# Side-chain preferences of a minibinder against a DUF86 domain-containing protein

The binder covers a mostly helical surface of a DUF86 domain-containing protein, where nonpolar side chains lie among charged, largely acidic residues and beside a loop. No experiments were used: all structures and binding effects described here are computational predictions.

Target sequence, possibly a single domain of the protein: MSDKNPIIFLEHIIESIECIDEYLGGVSLAEFKSDKKTHDAVIRQLEIIGEAVKNLPEELRVKYTDLPWKEMAGLRDILIHHYFGVDLELTYEVVINDLKPIKEKIAVILNQLRSQ

Starting minibinder, 68 residues: SEQSGIALYLLYLYGQVGESPEFQRLLERYKEIKAETDPARKAALFRELRRQVEAFREEVDEERRRRQ

The predicted pose of the binder on its target:
Amino acid sequence: MSDKNPIIFLEHIIESIECIDEYLGGVSLAEFKSDKKTHDAVIRQLEIIGEAVKNLPEELRVKYTDLPWKEMAGLRDILIHHYFGVDLELTYEVVINDLKPIKEKIAVILNQLRSQ
Amino acid sequence: SEQSGIALYLLYLYGQVGESPEFQRLLERYKEIKAETDPARKAALFRELRRQVEAFREEVDEERRRRQ
Repeated sequence: MSDKNPIIFLEHIIESIECIDEYLGGVSLAEFKSDKKTHDAVIRQLEIIGEAVKNLPEELRVKYTDLPWKEMAGLRDILIHHYFGVDLELTYEVVINDLKPIKEKIAVILNQLRSQ
Repeated sequence: SEQSGIALYLLYLYGQVGESPEFQRLLERYKEIKAETDPARKAALFRELRRQVEAFREEVDEERRRRQ
């Protein structure tokens, strides 16, 4: 059996989400759009999330169907091909609304794996 | 919530089809619904939008499979 360690990649996903939360503490959409360092840092963390998901074993993705694995993996591809065209409002919406439920579900998976 | 996950689906679709007319229409609709002030109406509109986005995603994913 291939020894991809899913714990490491799941930890990377959580760490990236937490970095994004830190970058956006108190940051409005208008501030996000106008602050190139901030939105570039957030976009970089989204790429890291996508890459980490790409490295997860398929069996884990099949077992935990409550997570949008395909969409998360696709984050890597979006920014390679469309960096200057990416909609910053849409990006902001993902990070404000969609990442927290993902983080919570990843944390449950981690707790289960660590308890083994 | 009814809004949950729609933005992520749209960002995925952007990566697959870029600025296609259907993607742009769905994105514009998403932004319009965000401006809705009545919570019950907003939730109903997001429920419908989610179905449209999921249908478009299936169409995009099927088209990619045919090309591969």

The binder's first helix lies across target residues Glu71, Leu75, Leu90 and Val94. Its second helix faces target Asp87, Glu89 and Glu93, and its third reaches Lys70 and Glu71. Each round makes one mutation in the template, meaning the best design so far, and compares the result with it.

## Around target Lys70, Glu71 and Leu90

Round 1 changes Arg57 to Tyr in the third helix, and the modelled interface deteriorates. Arginine forms a salt bridge with target Glu71, although it also sits near the like charge of Lys70. Tyrosine packs against Glu71 and hydrogen bonds to it, which probably does not make up for the lost ion pair. Binder Leu8 and Leu11 also lose packing against target Asp98 and Ile78, respectively.

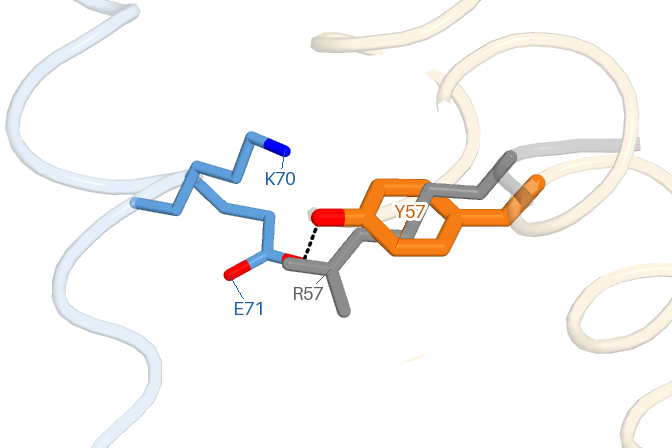
Arg57 to Tyr beside target Lys70 and Glu71, with the old side chain in gray, the new one in orange and target residues in blue. Dashes in these pictures mark polar contacts in a single prediction; the text goes by what most predictions agree on, which may be fewer bonds.

In round 2, Tyr9 to Lys in the first helix is predicted to be advantageous, and the mutant becomes the template. Both side chains rest against target Glu71, so the contacts alone do not explain the gain. A positive charge near that carboxylate is a plausible contributor.

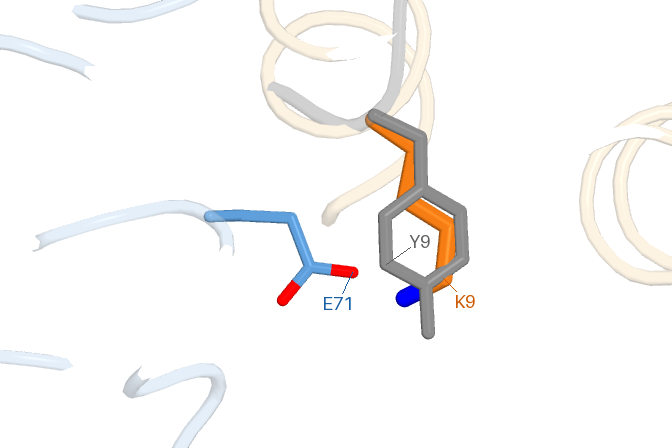
Tyr9 to Lys with target Glu71.

Leu10 to Gln, in round 3, is predicted to be tolerated, with no gain to carry forward. Glutamine lies against target Leu90 as leucine does, suggesting that this contact does not require a fully nonpolar side chain.

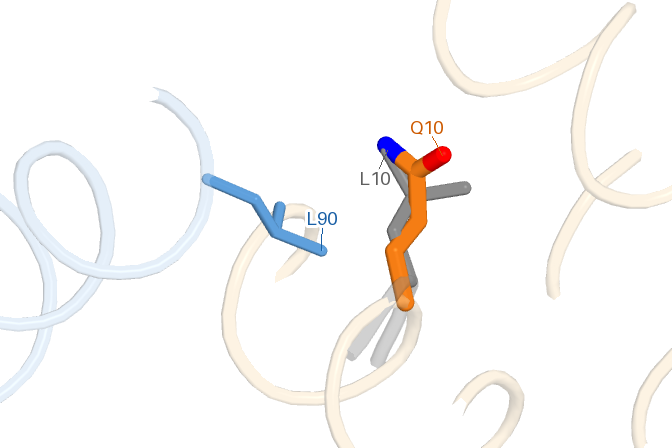
Leu10 to Gln with target Leu90.

Round 4 mutates Phe23 to Tyr in the second helix. The predicted effect is neutral, and phenylalanine stays. The original ring only grazes target Leu90, and tyrosine only grazes Leu90 and Asp87, so the added hydroxyl seems to have little to act on.

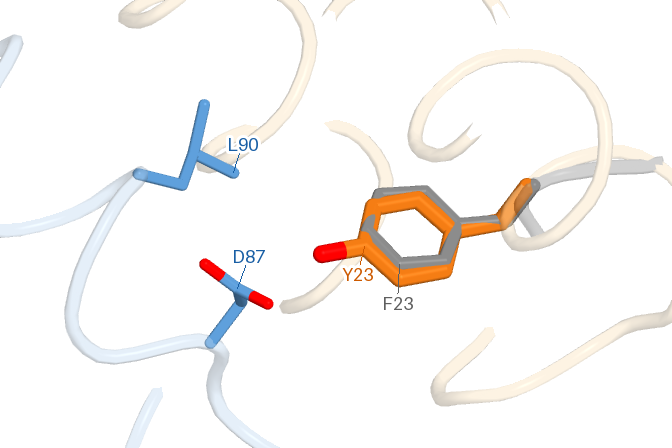
Phe23 to Tyr near target Asp87 and Leu90, with the old binder superimposed on the new pose.

## The first and third helices of the binder

With Leu8 to Asn in round 5, the modelled interface deteriorates sharply. Leucine, in the first helix, packs among target Pro68, Glu71, Leu75, Val94 and Asp98, and its backbone hydrogen bonds to Asp98. Asparagine keeps only the Glu71 contact. Nearby, binder Gly5 loses its backbone hydrogen bond to Asp98, and binder Ala7 its packing against Glu93. A polar amide is probably a poor match for this largely nonpolar pocket.

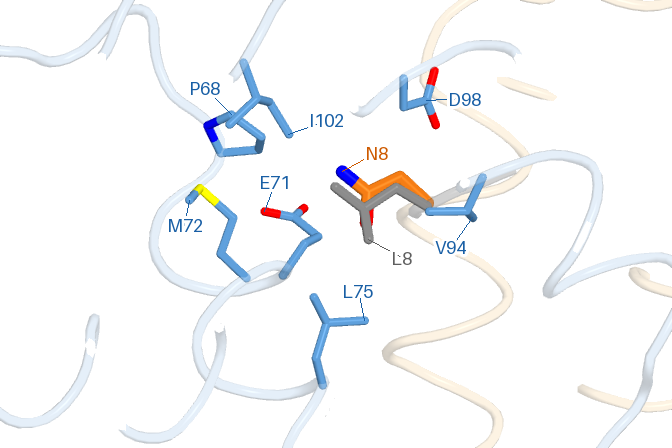
Leu8 to Asn among target Pro68, Glu71, Leu75, Val94 and Asp98.

Round 6 introduces Arg57 to Asp, which is superior by the score and joins Lys9 in the template. The charge reversal swaps partners: aspartate forms a salt bridge with target Lys70 and now has Glu71 as its like-charged neighbour. Tyrosine at this position paired with neither charge, so the results suggest that a salt bridge matters here and that Lys70 is the better partner. Elsewhere, binder Lys9 comes close to the like charge of Lys70, and binder Tyr14 loses contact with target Val86.

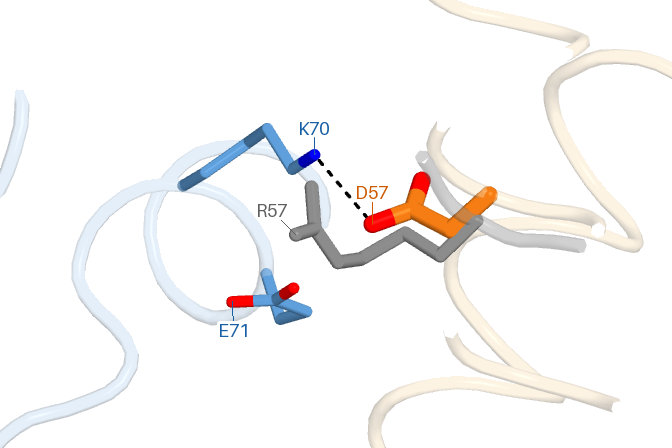
Arg57 to Asp beside target Lys70 and Glu71.

In round 7, the mutation is Tyr14 to Gln in the first helix, and the modelled interface improves. Tyrosine packs against target His82 and Gly85 and hydrogen bonds to the Gly85 backbone. Glutamine instead packs against and hydrogen bonds to both His82 and Asp87. Its amide can donate and accept hydrogen bonds, which likely suits this polar loop. Binder Tyr12 gains contact with target Gly74, while binder Lys31 loses its salt bridge to Asp87. Gln14 is carried forward.

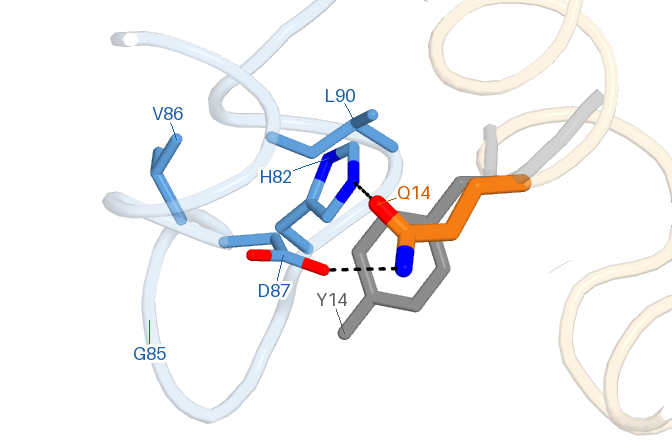
Tyr14 to Gln with target His82, Gly85, Val86 and Asp87.

Gln14 to His follows in round 8 and has a negative predicted effect. Histidine makes no stable contact with the target, so both hydrogen bonds, to His82 and Asp87, disappear. The ring is polar, but it may be too rigid to place its nitrogens where the amide sits.

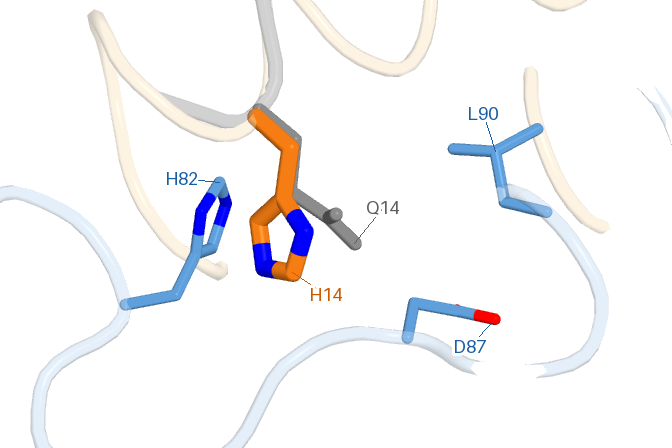
Gln14 to His near target His82, Asp87 and Leu90.

Round 9 changes Asp61 to Asn in the third helix, and the modelled interface is essentially unchanged. The salt bridge to target Lys70 becomes a hydrogen bond. A neutral partner may suffice because binder Asp57 already pairs with that lysine. The template keeps Asp61.

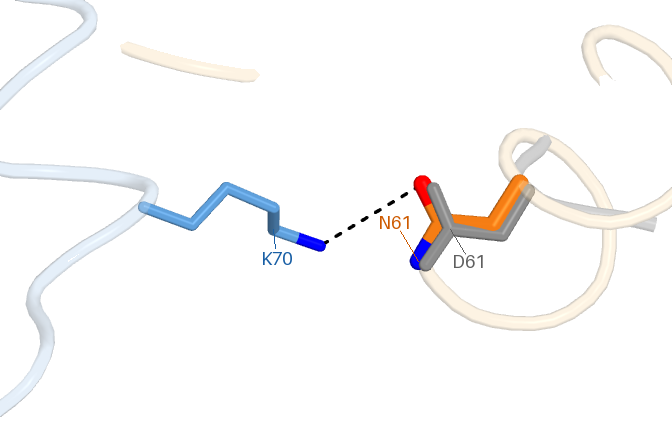
Asp61 to Asn with target Lys70.

Leu8 to Trp, in round 10, is predicted to be severely damaging. The indole reaches target Met72, Leu99 and Ile102, but the Pro68 contact and the backbone hydrogen bond to Asp98 are lost. Binder Leu11 and Tyr30 gain packing against target Ile78 and Leu90, respectively, whereas binder Ala7 leaves Val94 and binder Gly15 loses a backbone hydrogen bond to His81. The bulky ring probably shifts the helix, at a cost that the new contacts do not repay.

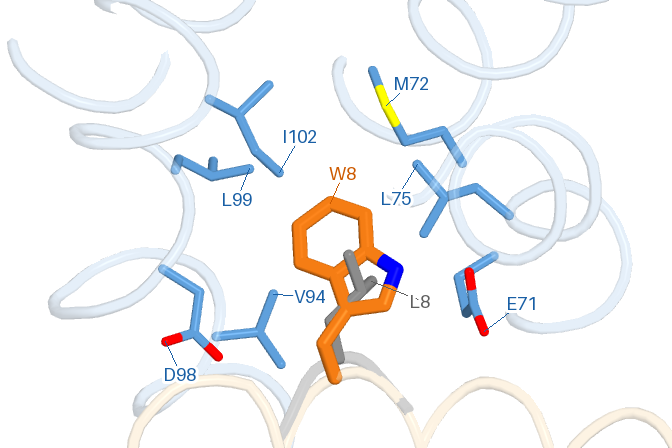
Leu8 to Trp among target Glu71, Met72, Leu75, Val94, Asp98, Leu99 and Ile102.

## Around target Glu93 and Asp98

Round 11 mutates Gln3 to Leu in the binder's N-terminal loop, and the result is inferior by the score. Glutamine only brushes target Glu93, Asn97 and Asp98, and leucine only Asp98. Such light contacts explain little, although a hydrophobic group may be ill suited to these polar surroundings.

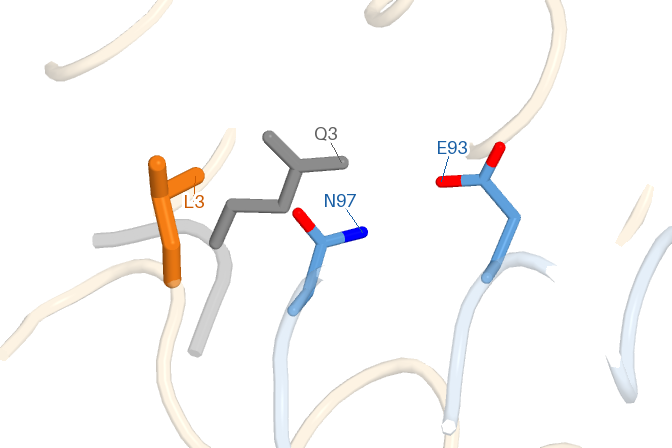
Gln3 to Leu near target Glu93 and Asn97.

For Gly5 to Tyr, made in the same loop in round 12, the predicted effect is negative. The backbone hydrogen bond to target Asp98 is lost, and tyrosine scarcely meets that residue. Binder Ala7 loses its packing against target Glu93 and Val94, and binder Leu8 against Leu75. New contacts further along, from binder Leu11, Gln14 and Glu19 to target Leu75, Asp87 and Phe84 respectively, do not compensate. Glycine's small size or backbone freedom may be what lets the loop sit close.

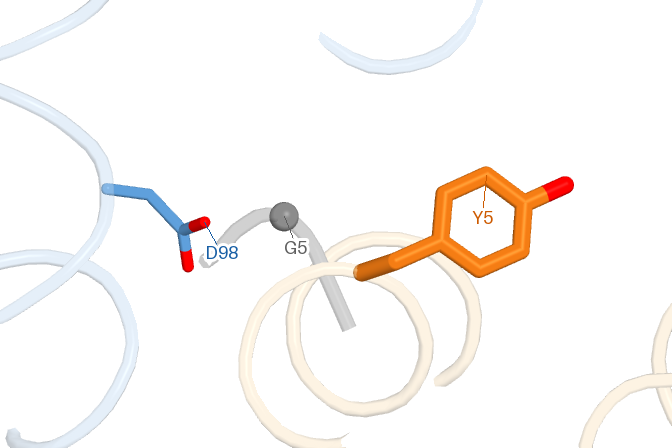
Gly5 to Tyr with target Asp98.

In round 13, Tyr30 to Phe in the second helix is equivalent by the score and is not adopted. The ring still lies against target Glu93, but the hydrogen bond to it goes with the hydroxyl. That bond apparently contributes little.

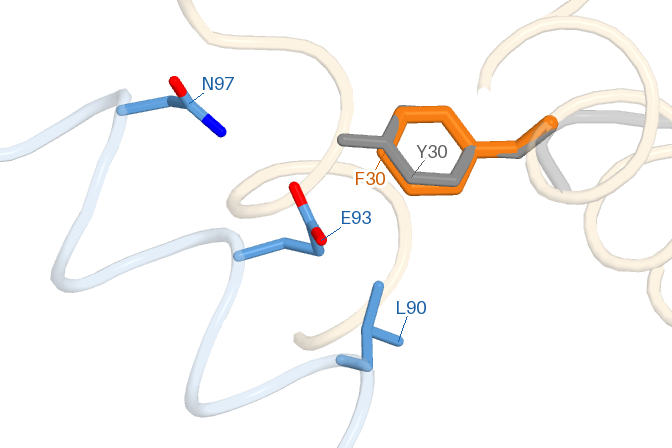
Tyr30 to Phe near target Leu90, Glu93 and Asn97.

Round 14 changes Gln3 to Gly, which is predicted to be tolerated, and glutamine remains in the template. Glycine makes only a glancing contact with target Asp98. Since the side chain can be removed without penalty, the earlier leucine result more likely reflects a cost of leucine than the loss of a useful glutamine contact.

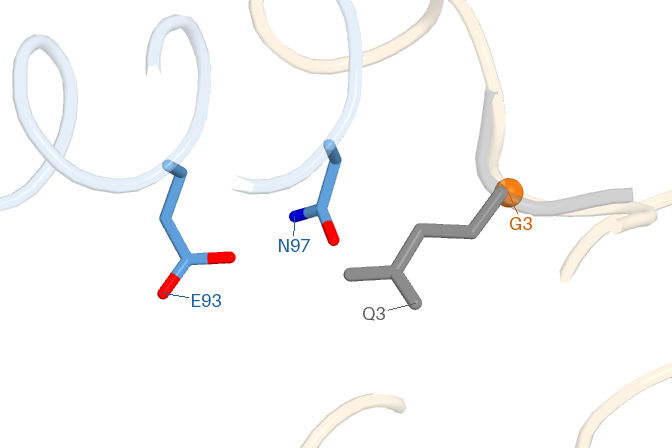
Gln3 to Gly near target Glu93 and Asn97.

## Along the binder's first helix

Round 15 introduces Leu8 to His, and the modelled interface deteriorates. Histidine preserves most of leucine's packing and the backbone hydrogen bond to target Asp98. It trades Pro68 for Met72 and adds a hydrogen bond to the Glu71 backbone. Burying a polar ring probably costs more than that bond returns. The penalty is smaller than with asparagine or tryptophan, both of which lose the bond to Asp98.

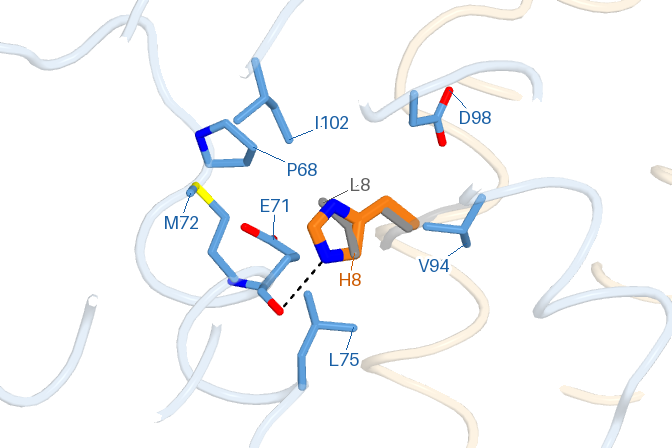
Leu8 to His among target Pro68, Glu71, Met72, Leu75, Val94 and Asp98.

Gln14 to Asn, in round 16, is predicted to be damaging. Asparagine keeps the packing and hydrogen bond with target His82 but loses both with Asp87. One methylene shorter, it apparently cannot span the two. Of the four residues examined here, only glutamine has a side chain that engages both.

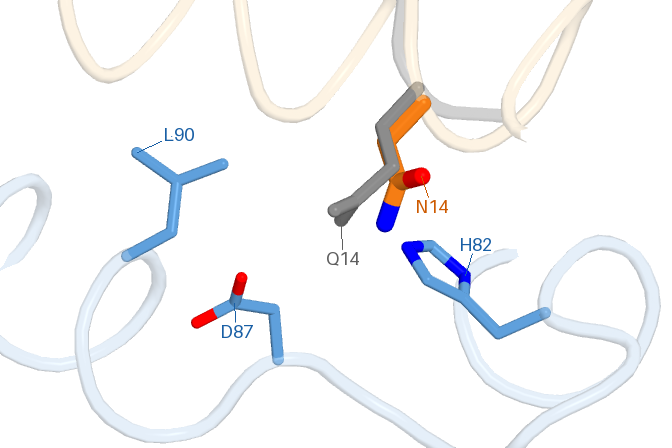
Gln14 to Asn near target His82, Asp87 and Leu90.

Round 17 mutates Leu11 to Lys. The predicted effect is neutral, so leucine is retained. Lysine maintains the packing against target Leu90 and Val94 and adds Ile78, while binder Tyr12 loses contact with Gly74. The aliphatic stem of lysine can probably stand in for leucine here.

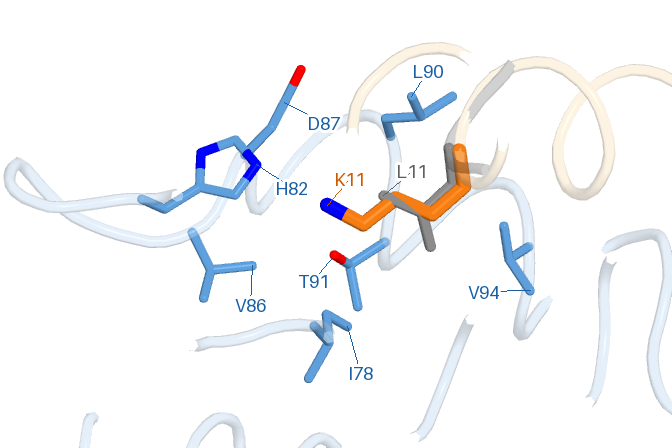
Leu11 to Lys among target Ile78, Leu90 and Val94.

With Tyr12 to Phe in round 18, the modelled interface holds steady and the template is unchanged. Both rings lie against target Lys70, Glu71 and Gly74, which suggests that the hydroxyl is dispensable.

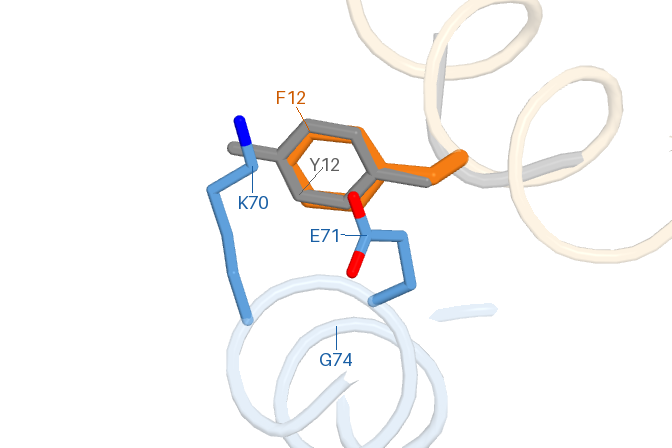
Tyr12 to Phe with target Lys70, Glu71 and Gly74.

## The complete interface

The best design is the template from round 7, carrying Tyr9 to Lys, Tyr14 to Gln and Arg57 to Asp. It is far superior to the starting design by the score, and its interface is predicted with confidence. In this model, binder Lys9 forms a salt bridge with target Glu71.

Final sequence: SEQSGIALKLLYLQGQVGESPEFQRLLERYKEIKAETDPARKAALFRELRRQVEAFDEEVDEERRRRQ

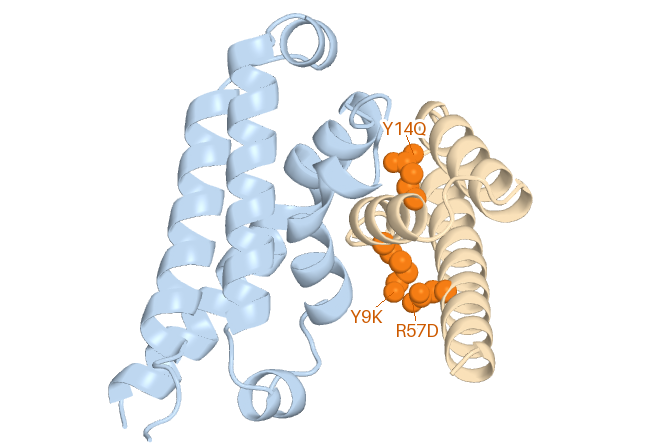
The final complex, with the target in pale blue, the binder in pale orange and the side chains that differ from the start as orange spheres.

The predictions favor a medium-sized aliphatic side chain at binder position 8, where leucine fits among target Pro68, Leu75 and Val94 and outperforms both polar and bulkier replacements. They also favor glycine at position 5, with the backbone at positions 5 and 8 hydrogen bonded to target Asp98. At position 14 they favor glutamine, which bridges target His82 and Asp87. The neighbouring charges of target Lys70 and Glu71 are best met by aspartate at position 57 and lysine at position 9, respectively.

Other positions appear more permissive. Binder positions 12, 23 and 30 accept either tyrosine or phenylalanine, position 10 accepts glutamine, position 11 lysine and position 61 asparagine. The predictions argue against leucine at position 3, tyrosine at 5 or 57, histidine or asparagine at 14 and, most strongly, asparagine or tryptophan in place of Leu8.